Editing an antibody Fv against Bacillus subtilis YnaB

The target is YnaB, an uncharacterized protein from Bacillus subtilis; the sequence used here may be a single domain of it.

Target sequence: MEDATFHFKDPASPQEISDIEQKLGVTFPNDYKEFLLQHNGMEMFDGIEILSLEGIIEYNEVQDFPEGYVLIGYHFDGRYVIDTNKSKNGLGYMLYLDSIDDIEDAINLDSNFEIWFDMLVSLNGTKYWEVNPNLQEYYKLVSE

The site is a strongly acidic surface, largely loops and helices, with hydrophobic side chains exposed among the carboxylates. The binder is an antibody Fv with a heavy chain (HC) and a light chain (LC).

Starting sequences: VH: QITLKESGPTLVKPTQTLTLTCTVSGFSLTDYIVHWIRQPPGKALEWLGVIKDNGRKKYNAAFMSRLTITKDNSKNQVVLTMNNMDPVDTATYYCARLFGGSPYFAYWGQGTLVTVSS VL: DIQMTQSPSSLSASVGDRVTITCKASQDGKFYLAWYQQKPGKAPKLLIYDARKRQTGVPDRFSGSGYGTDFTFTISSLQPEDIATYFCQQKRGKLITFGQGTKLEIK

Structure prediction before any mutation:
Amino acid sequence: MEDATFHFKDPASPQEISDIEQKLGVTFPNDYKEFLLQHNGMEMFDGIEILSLEGIIEYNEVQDFPEGYVLIGYHFDGRYVIDTNKSKNGLGYMLYLDSIDDIEDAINLDSNFEIWFDMLVSLNGTKYWEVNPNLQEYYKLVSE
Amino acid sequence: QITLKESGPTLVKPTQTLTLTCTVSGFSLTDYIVHWIRQPPGKALEWLGVIKDNGRKKYNAAFMSRLTITKDNSKNQVVLTMNNMDPVDTATYYCARLFGGSPYFAYWGQGTLVTVSS
Amino acid sequence: DIQMTQSPSSLSASVGDRVTITCKASQDGKFYLAWYQQKPGKAPKLLIYDARKRQTGVPDRFSGSGYGTDFTFTISSLQPEDIATYFCQQKRGKLITFGQGTKLEIK
């Protein structure tokens, strides 16, 4: 039984994170920064990627997003985006877009990065908001 | 090996309904969206639309009154239905897939020419 | 409402020539532009994406440049097998729009 569905990358430094925040003109959420301090990106389930800081620069270059929205990952042809405008206030800031969506079409995951990551991993990479939207609400209620 | 292949009738009479099937292999329809695109002879490509999960869809406004796209993930099939066909709808119909999360088509079916005539 | 205007609509050149085709978008698309090659009776082939990146397996004589509304596609040294129609594609909002094409022939 081979289960090499995860590929962890080396940690980012605090300076690398700060440099990217300055370049993009944003402040990343603390839970997302804590992930980056452990892993500067990750690949999982053979099609789900959390971008490295280098990837963030490369792939955000081509996005047509309003200020403060940052692409941080892919789900095959879908995209994960942080709304850093909301993260400043402690609101749910994780968004999902397919490849042809604009921000106005985004699905709000009602999650921070940590909750989103835990849900995604626990459900083996399933897009849980599309199959069973009540799981998202349940998980928020029980993880107080 | 990623492949897409269009199948269906090649001749349709005016006012009839066209149904085309795209059969895919090498990827899952739960992971990637398949697009329908057509090309009238000697003219530019025209994007028709997509079906997403949970019945969500996006159609080109020019065709949306006549267009239905459905899919069956377990059969690896995406079906285009277009009502009230007219001779101006004569075109080669393609199904295609994007290159990852980028909005560019790296994978195309061979296309099927559909002629609409009396 | 996005419109793509290609120039020229057709072009005749000799083997070895440098060929340049332009695509002008009605709205700023940053780097959201691709170039395709289409031979008669065949599906399009993606050559250049994100305005300037070559797709895997595409010869390095093909290149792209530009940002915003003005984009250029170049064949640095035309080969006989490059006879085709070339067209650009942009995505803006919910619309995927294709240029009308430039037919390239060998003198």

Numbering is sequential along each chain, and residues without an HC or LC label belong to the target. At the start, the HC meets Phe76, Asp77 and the loop around Asp98 and Ile100, while the LC covers Glu58 to Asp64 and also reaches Ile100, Asp102 and Asp105. Every structure and every effect on binding here is a computational prediction, not a measurement. Each design is built on the current lead, initially the starting Fv, and compared with it.

1. HC p.Lys58Arg changes a CDR-H2 lysine that rests against Ile100 and forms salt bridges with Asp101 and Asp105. Predicted binding is about the same, and the edit is not kept. Arginine makes the same contacts, and small additions appear nearby, including HC Lys52 against Ile100. Either long, positive side chain seems acceptable here.

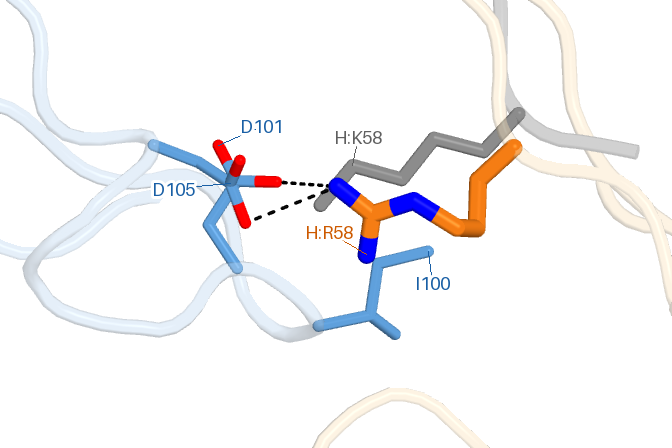
HC p.Lys58Arg is shown with the old side chain in gray, the new one in orange, and target Ile100, Asp101 and Asp105 in blue. Dashes in these pictures mark polar contacts in a single prediction; the text follows the consensus of the predictions, so the two can differ.

2. LC p.Tyr32Asn replaces a CDR-L1 tyrosine that lies against Val62 and Gln63 and hydrogen bonds to the Val62 backbone. Computed binding goes up slightly, and this design becomes the current lead. Asparagine only grazes Val62, and LC Phe31 loses its contact with that residue. These losses do not explain the gain, though the bulky ring may have been an awkward fit.

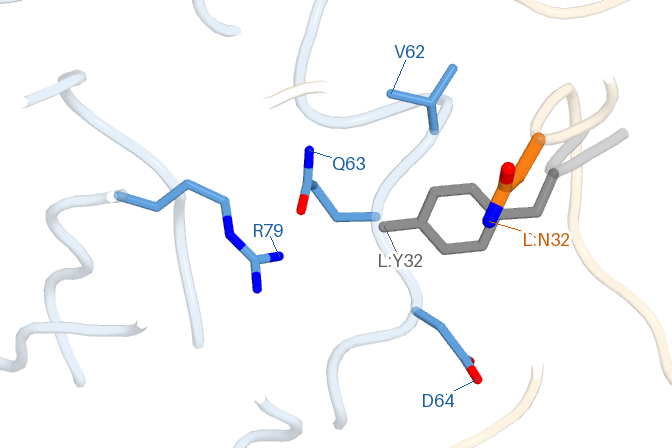
LC p.Tyr32Asn is shown with target Val62, Gln63, Asp64 and Arg79.

3. HC p.Gly100Pro alters a CDR-H3 glycine in faint contact with Phe76 and Asp77. Expected affinity is essentially unchanged, so glycine stays. Proline makes no lasting contact, although the backbone of neighboring HC Gly101 gains a hydrogen bond to Tyr74 and LC Asn32 gains one to the Val62 backbone. Proline restricts the backbone and may shift the loop without improving its overall fit.

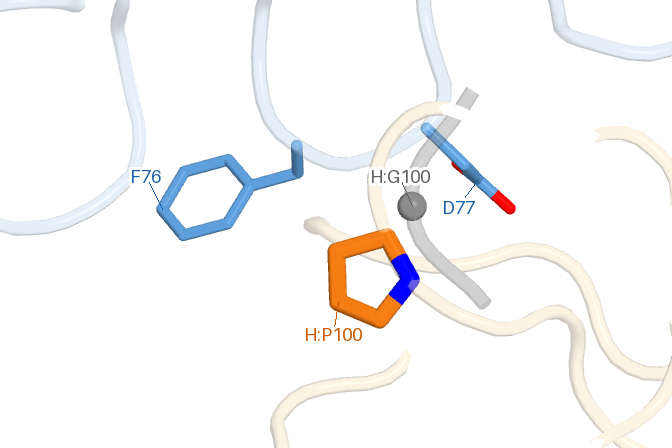
HC p.Gly100Pro is shown with target Phe76 and Asp77.

4. HC p.Asp31Lys reverses the charge of a CDR-H1 residue that leans on Phe76. The prediction shows neither gain nor loss, and the current lead stands. Lysine leans on the same ring, while HC Arg56 replaces HC Lys58 as a partner of Asp101. A positive charge might seem suited to an acidic target, but this one finds no salt bridge, which may be why it adds nothing.

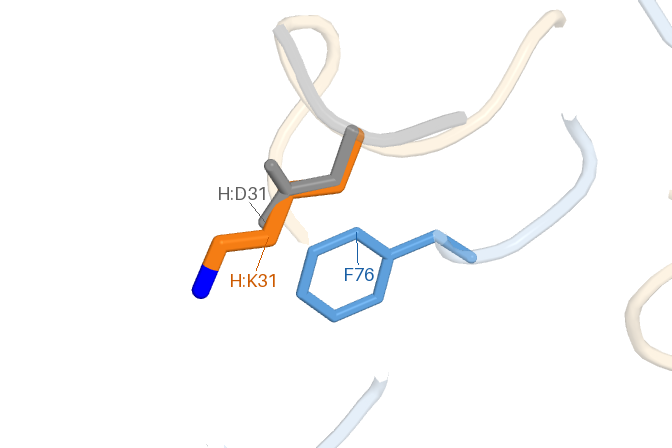
HC p.Asp31Lys is shown beside target Phe76.

5. HC p.Leu98His swaps a CDR-H3 leucine that just brushes Ser99. Computed binding holds level, and the edit is dropped. Histidine hydrogen bonds to Ser99 and sits against Ser99 and Ile100. Ile100 also gains contact with HC Ile33 and HC His35 but loses HC Trp47. The cost of taking a polar ring out of water may cancel the value of the new bond.

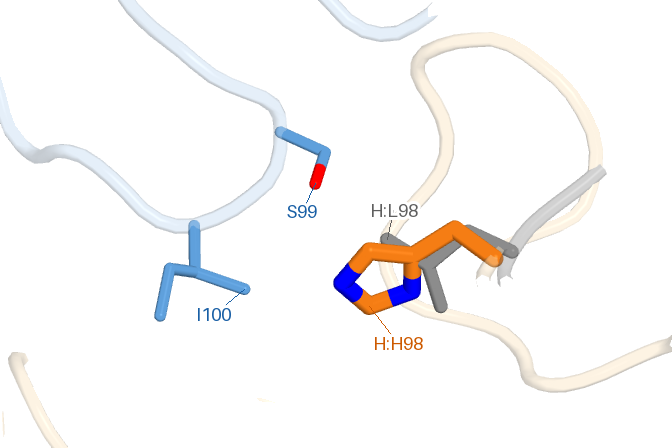
HC p.Leu98His is shown with target Ser99 and Ile100.

6. HC p.Ile33Ala shortens a CDR-H1 residue that touches Asp98 and hydrogen bonds through its backbone to Asp77. Predicted binding is stronger, and the edit joins LC p.Tyr32Asn in the current lead. Alanine keeps the backbone bond and gives up the Asp98 contact. The CDR-H2 contacts reorganize: HC Asn54 hydrogen bonds to Asp98, and HC Asp53 pairs with Lys127. Against that, HC Asp53 nears the like charge of Asp98, HC Lys52 loses its salt bridge there, and HC Lys58 leaves Ile100. Removing a branched hydrocarbon from beside a carboxylate plausibly lets polar groups settle around it more comfortably.

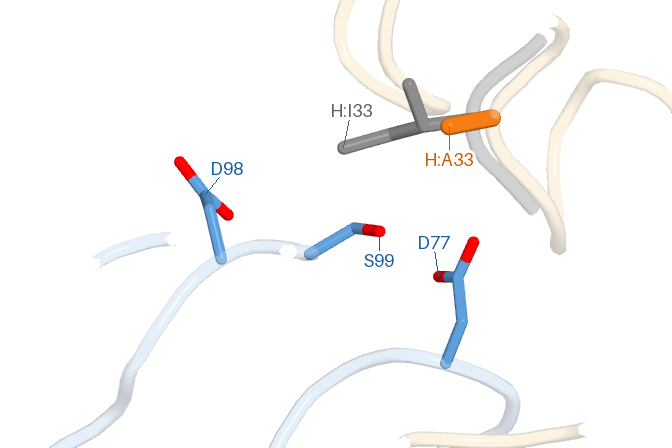
HC p.Ile33Ala is shown with target Asp77, Asp98 and Ser99.

7. LC p.Gly93Lys adds a side chain to a CDR-L3 glycine that lightly touches Ile100 and Asp102. No real change in affinity is expected, and the edit is not carried forward. Lysine only skims Asp64 and Asp102, while elsewhere HC Arg56 gains a salt bridge to Asp101. The new side chain probably remains too mobile to pair firmly with the nearby acids.

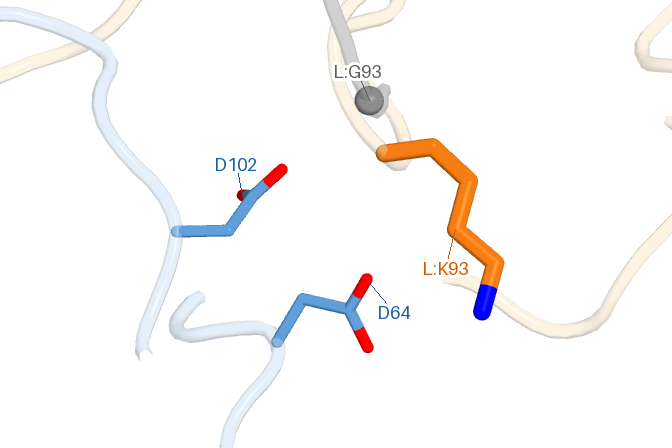
LC p.Gly93Lys is shown with target Asp64 and Asp102.

8. HC p.Gly101Phe places an aromatic ring in CDR-H3, where glycine makes only glancing contact with Tyr74, Phe76, Asp77 and Arg79. The result is a slight predicted gain, and the design becomes the current lead. Phenylalanine nestles against Tyr59, Leu71, Tyr74, Asp77 and Arg79. It likely helps by covering aromatic and aliphatic surface that glycine leaves open.

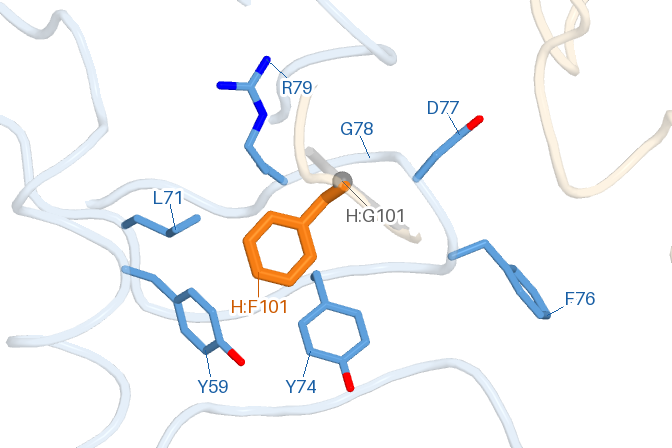
HC p.Gly101Phe is shown with target Tyr59, Leu71, Tyr74, Phe76, Asp77, Gly78 and Arg79.

9. HC p.Lys52Phe removes a CDR-H2 lysine that lies along Asp98 and forms a salt bridge with Asp101. Computed binding hardly moves, so lysine is retained. The ring spreads over Asp98, Ser99 and Ile100, and HC Arg56 picks up Asp101, but HC Asn54 loses its hydrogen bond to Asp98. Broader packing appears to balance the lost polar contacts.

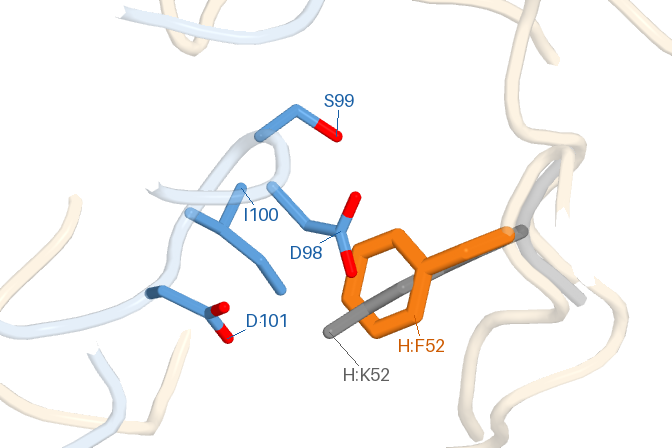
HC p.Lys52Phe is shown with target Asp98, Ser99, Ile100 and Asp101.

10. HC p.Lys58Arg returns in a different background, where the lysine pairs with Asp101 and Asp105 but no longer rests on Ile100. Predicted binding is about equal to that of the current lead, which stays in place. This time arginine has no stable target contact. Since the outcome is the same whether the salt bridges survive, as in design 1, or disappear, they probably contribute little.

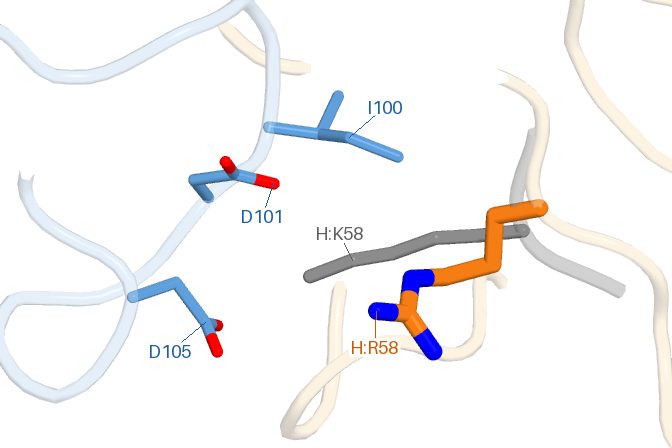
HC p.Lys58Arg is shown with target Ile100, Asp101 and Asp105.

11. LC p.Phe31Tyr adds a hydroxyl to a CDR-L1 ring lying over Glu61 and Val62. The edit is predicted to be neutral and is set aside. Tyrosine covers the same residues, and its hydroxyl gains no hydrogen bond to the target, so the two rings presumably do the same job.

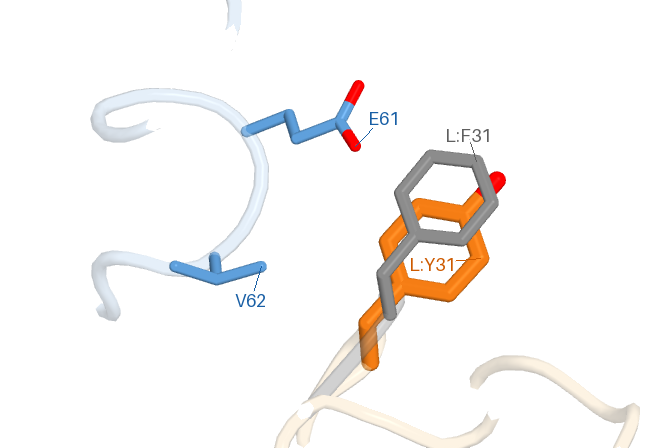
LC p.Phe31Tyr is shown with target Glu61 and Val62.

12. HC p.Tyr32Ile exchanges a CDR-H1 tyrosine that presses against Phe76 and Asp77. Expected affinity stays much the same, and tyrosine remains. Isoleucine holds on to Phe76 but not Asp77. HC Arg56 also loses a salt bridge to Asp98, while HC Asp53 escapes the like charge of Asp77. These shifts may offset each other, and an aliphatic side chain seems sufficient against Phe76.

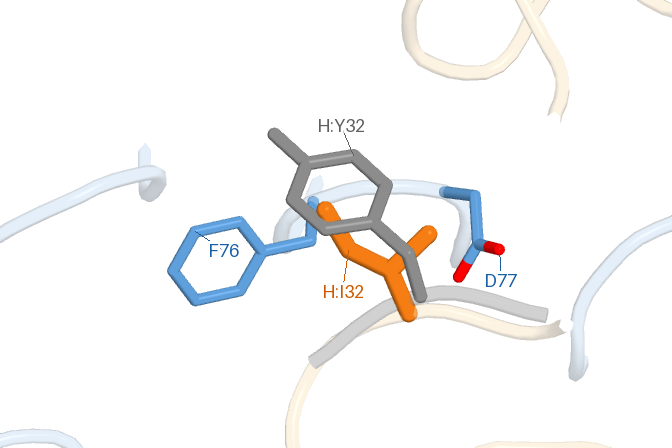
HC p.Tyr32Ile is shown with target Phe76 and Asp77.

13. HC p.Asp31Asn neutralizes the aspartate that sits against Phe76. Modelled binding is comparable, and the current lead is unchanged. Asparagine preserves that contact, and HC Arg56 gains a salt bridge to Asp101. Together with design 4, this suggests that charge matters little here, since negative, positive and neutral residues all meet Phe76 with similar results.

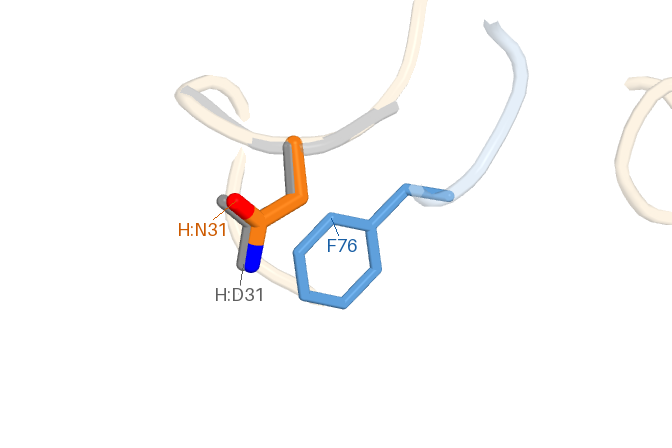
HC p.Asp31Asn is shown beside target Phe76.

14. HC p.Lys52Tyr replaces the lysine that contacts Asp98 and pairs with Asp101. Computed binding goes neither up nor down appreciably, and the edit is not adopted. Tyrosine lies along the loop from Asp98 to Asp101 and hydrogen bonds to Asp101. HC Arg56 takes over the Asp101 salt bridge from HC Lys58, and LC Lys91 loses its pairing with Asp102. As with phenylalanine, extra packing seems to be traded against polar contacts.

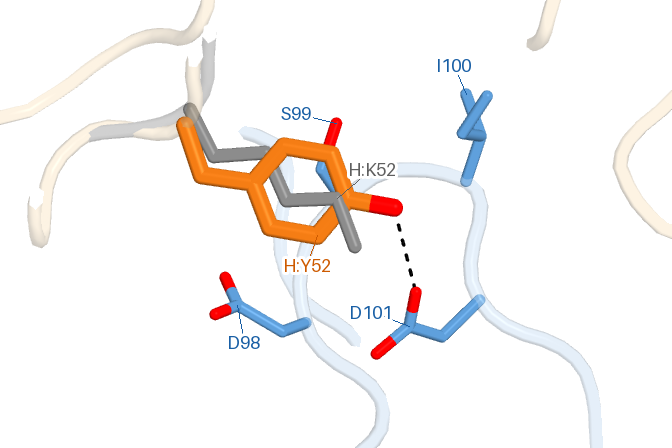
HC p.Lys52Tyr is shown with target Asp98, Ser99, Ile100 and Asp101.

15. LC p.Lys94His changes a CDR-L3 lysine that forms salt bridges with Glu104 and Asp105. There is no clear predicted gain or loss, so lysine stays. Histidine touches Asp101 and hydrogen bonds to Asp105. New hydrogen bonds link the LC Gly93 backbone to Asp102 and HC Lys52 to the Ser99 backbone. These may compensate for the lost ion pairs, which are often worth little when exposed to water.

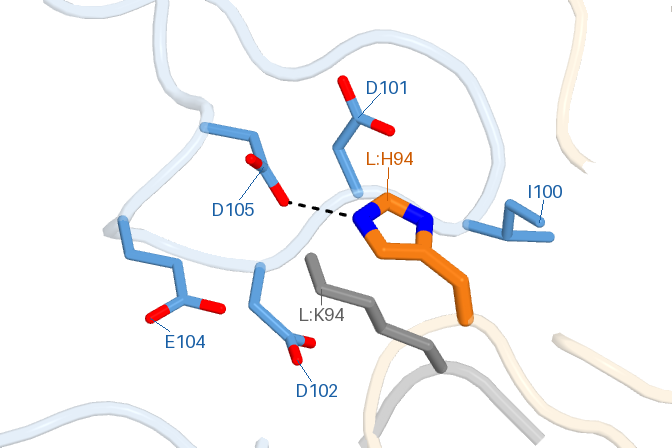
LC p.Lys94His is shown with target Ile100, Asp101, Asp102, Glu104 and Asp105.

16. HC p.Tyr32Trp enlarges the ring that meets Phe76 and Asp77. Predicted binding remains about the same, and the edit is left out. Tryptophan touches the same residues and reaches no new ones. With isoleucine also tolerated, this position appears insensitive to the exact size and shape of the group facing Phe76.

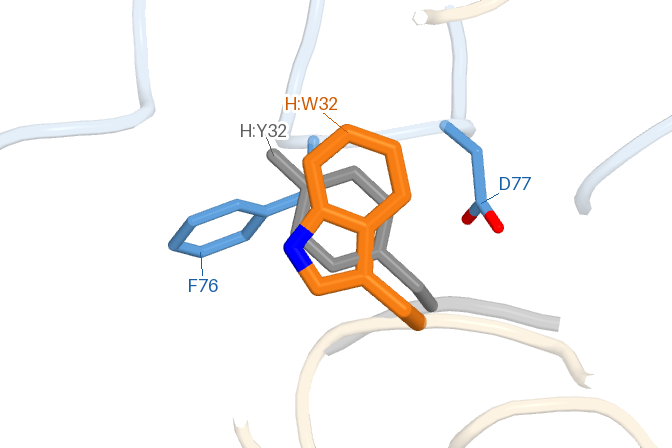
HC p.Tyr32Trp is shown with target Phe76 and Asp77.

17. LC p.Phe31Ser puts a small polar residue in place of the ring over Glu61 and Val62. The edit is expected neither to enhance nor to reduce affinity, and phenylalanine is kept. Serine touches Glu61 and hydrogen bonds to it but gives up Val62, while LC Lys30 loses its bond to the Gln63 backbone. A polar contact seems able to stand in for the packing of either phenylalanine or tyrosine.

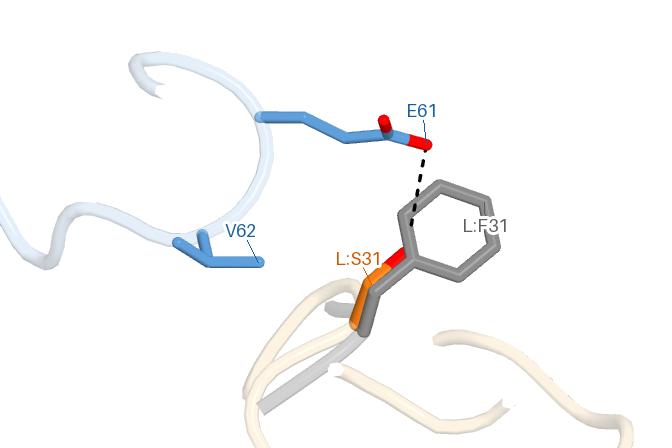
LC p.Phe31Ser is shown with target Glu61 and Val62.

The best Fv overall is design 8, which carries LC p.Tyr32Asn + HC p.Ile33Ala + HC p.Gly101Phe. Its predicted binding is far stronger than that of the starting Fv, and its interface is modelled with confidence.

Final sequences: VH: QITLKESGPTLVKPTQTLTLTCTVSGFSLTDYAVHWIRQPPGKALEWLGVIKDNGRKKYNAAFMSRLTITKDNSKNQVVLTMNNMDPVDTATYYCARLFGFSPYFAYWGQGTLVTVSS VL: DIQMTQSPSSLSASVGDRVTITCKASQDGKFNLAWYQQKPGKAPKLLIYDARKRQTGVPDRFSGSGYGTDFTFTISSLQPEDIATYFCQQKRGKLITFGQGTKLEIK

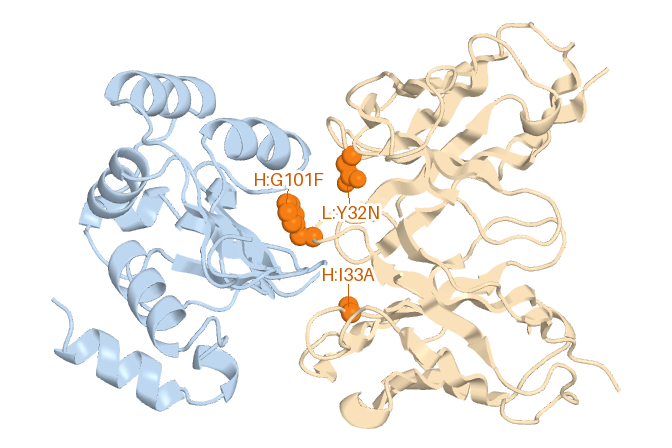
The whole final complex is shown with the target in pale blue, the Fv in pale orange, and the side chains that differ from the start as orange spheres.

Against this target, the predictions favor attention to fit over added charge. They favor a small side chain, HC Ala33, beside Asp98, with its backbone hydrogen bond to Asp77 intact. More modestly, they favor an aromatic ring, HC Phe101, on the patch around Tyr59, Leu71 and Tyr74, and the smaller, polar LC Asn32 over tyrosine near Val62.

The rest of the modelled interface combines packing and charge pairing. HC Asp31 and HC Tyr32 meet Phe76, LC Phe31 covers Glu61 and Val62, and HC His35, HC Trp47 and LC Lys91 surround Ile100. HC Lys52, HC Arg56, HC Lys58, LC Arg52, LC Lys53, LC Lys91 and LC Lys94 answer the target's acids. HC positions 31, 32, 52 and 58 and LC positions 31 and 94 accept every replacement tried, so none appears to need one particular side chain.

The predictions argue against keeping isoleucine at HC position 33 or tyrosine at LC position 32 merely because they touch the target. They also offer no reward for the extra lysines tried near this acidic surface, or for larger rings that only repeat an existing contact or trade one for another.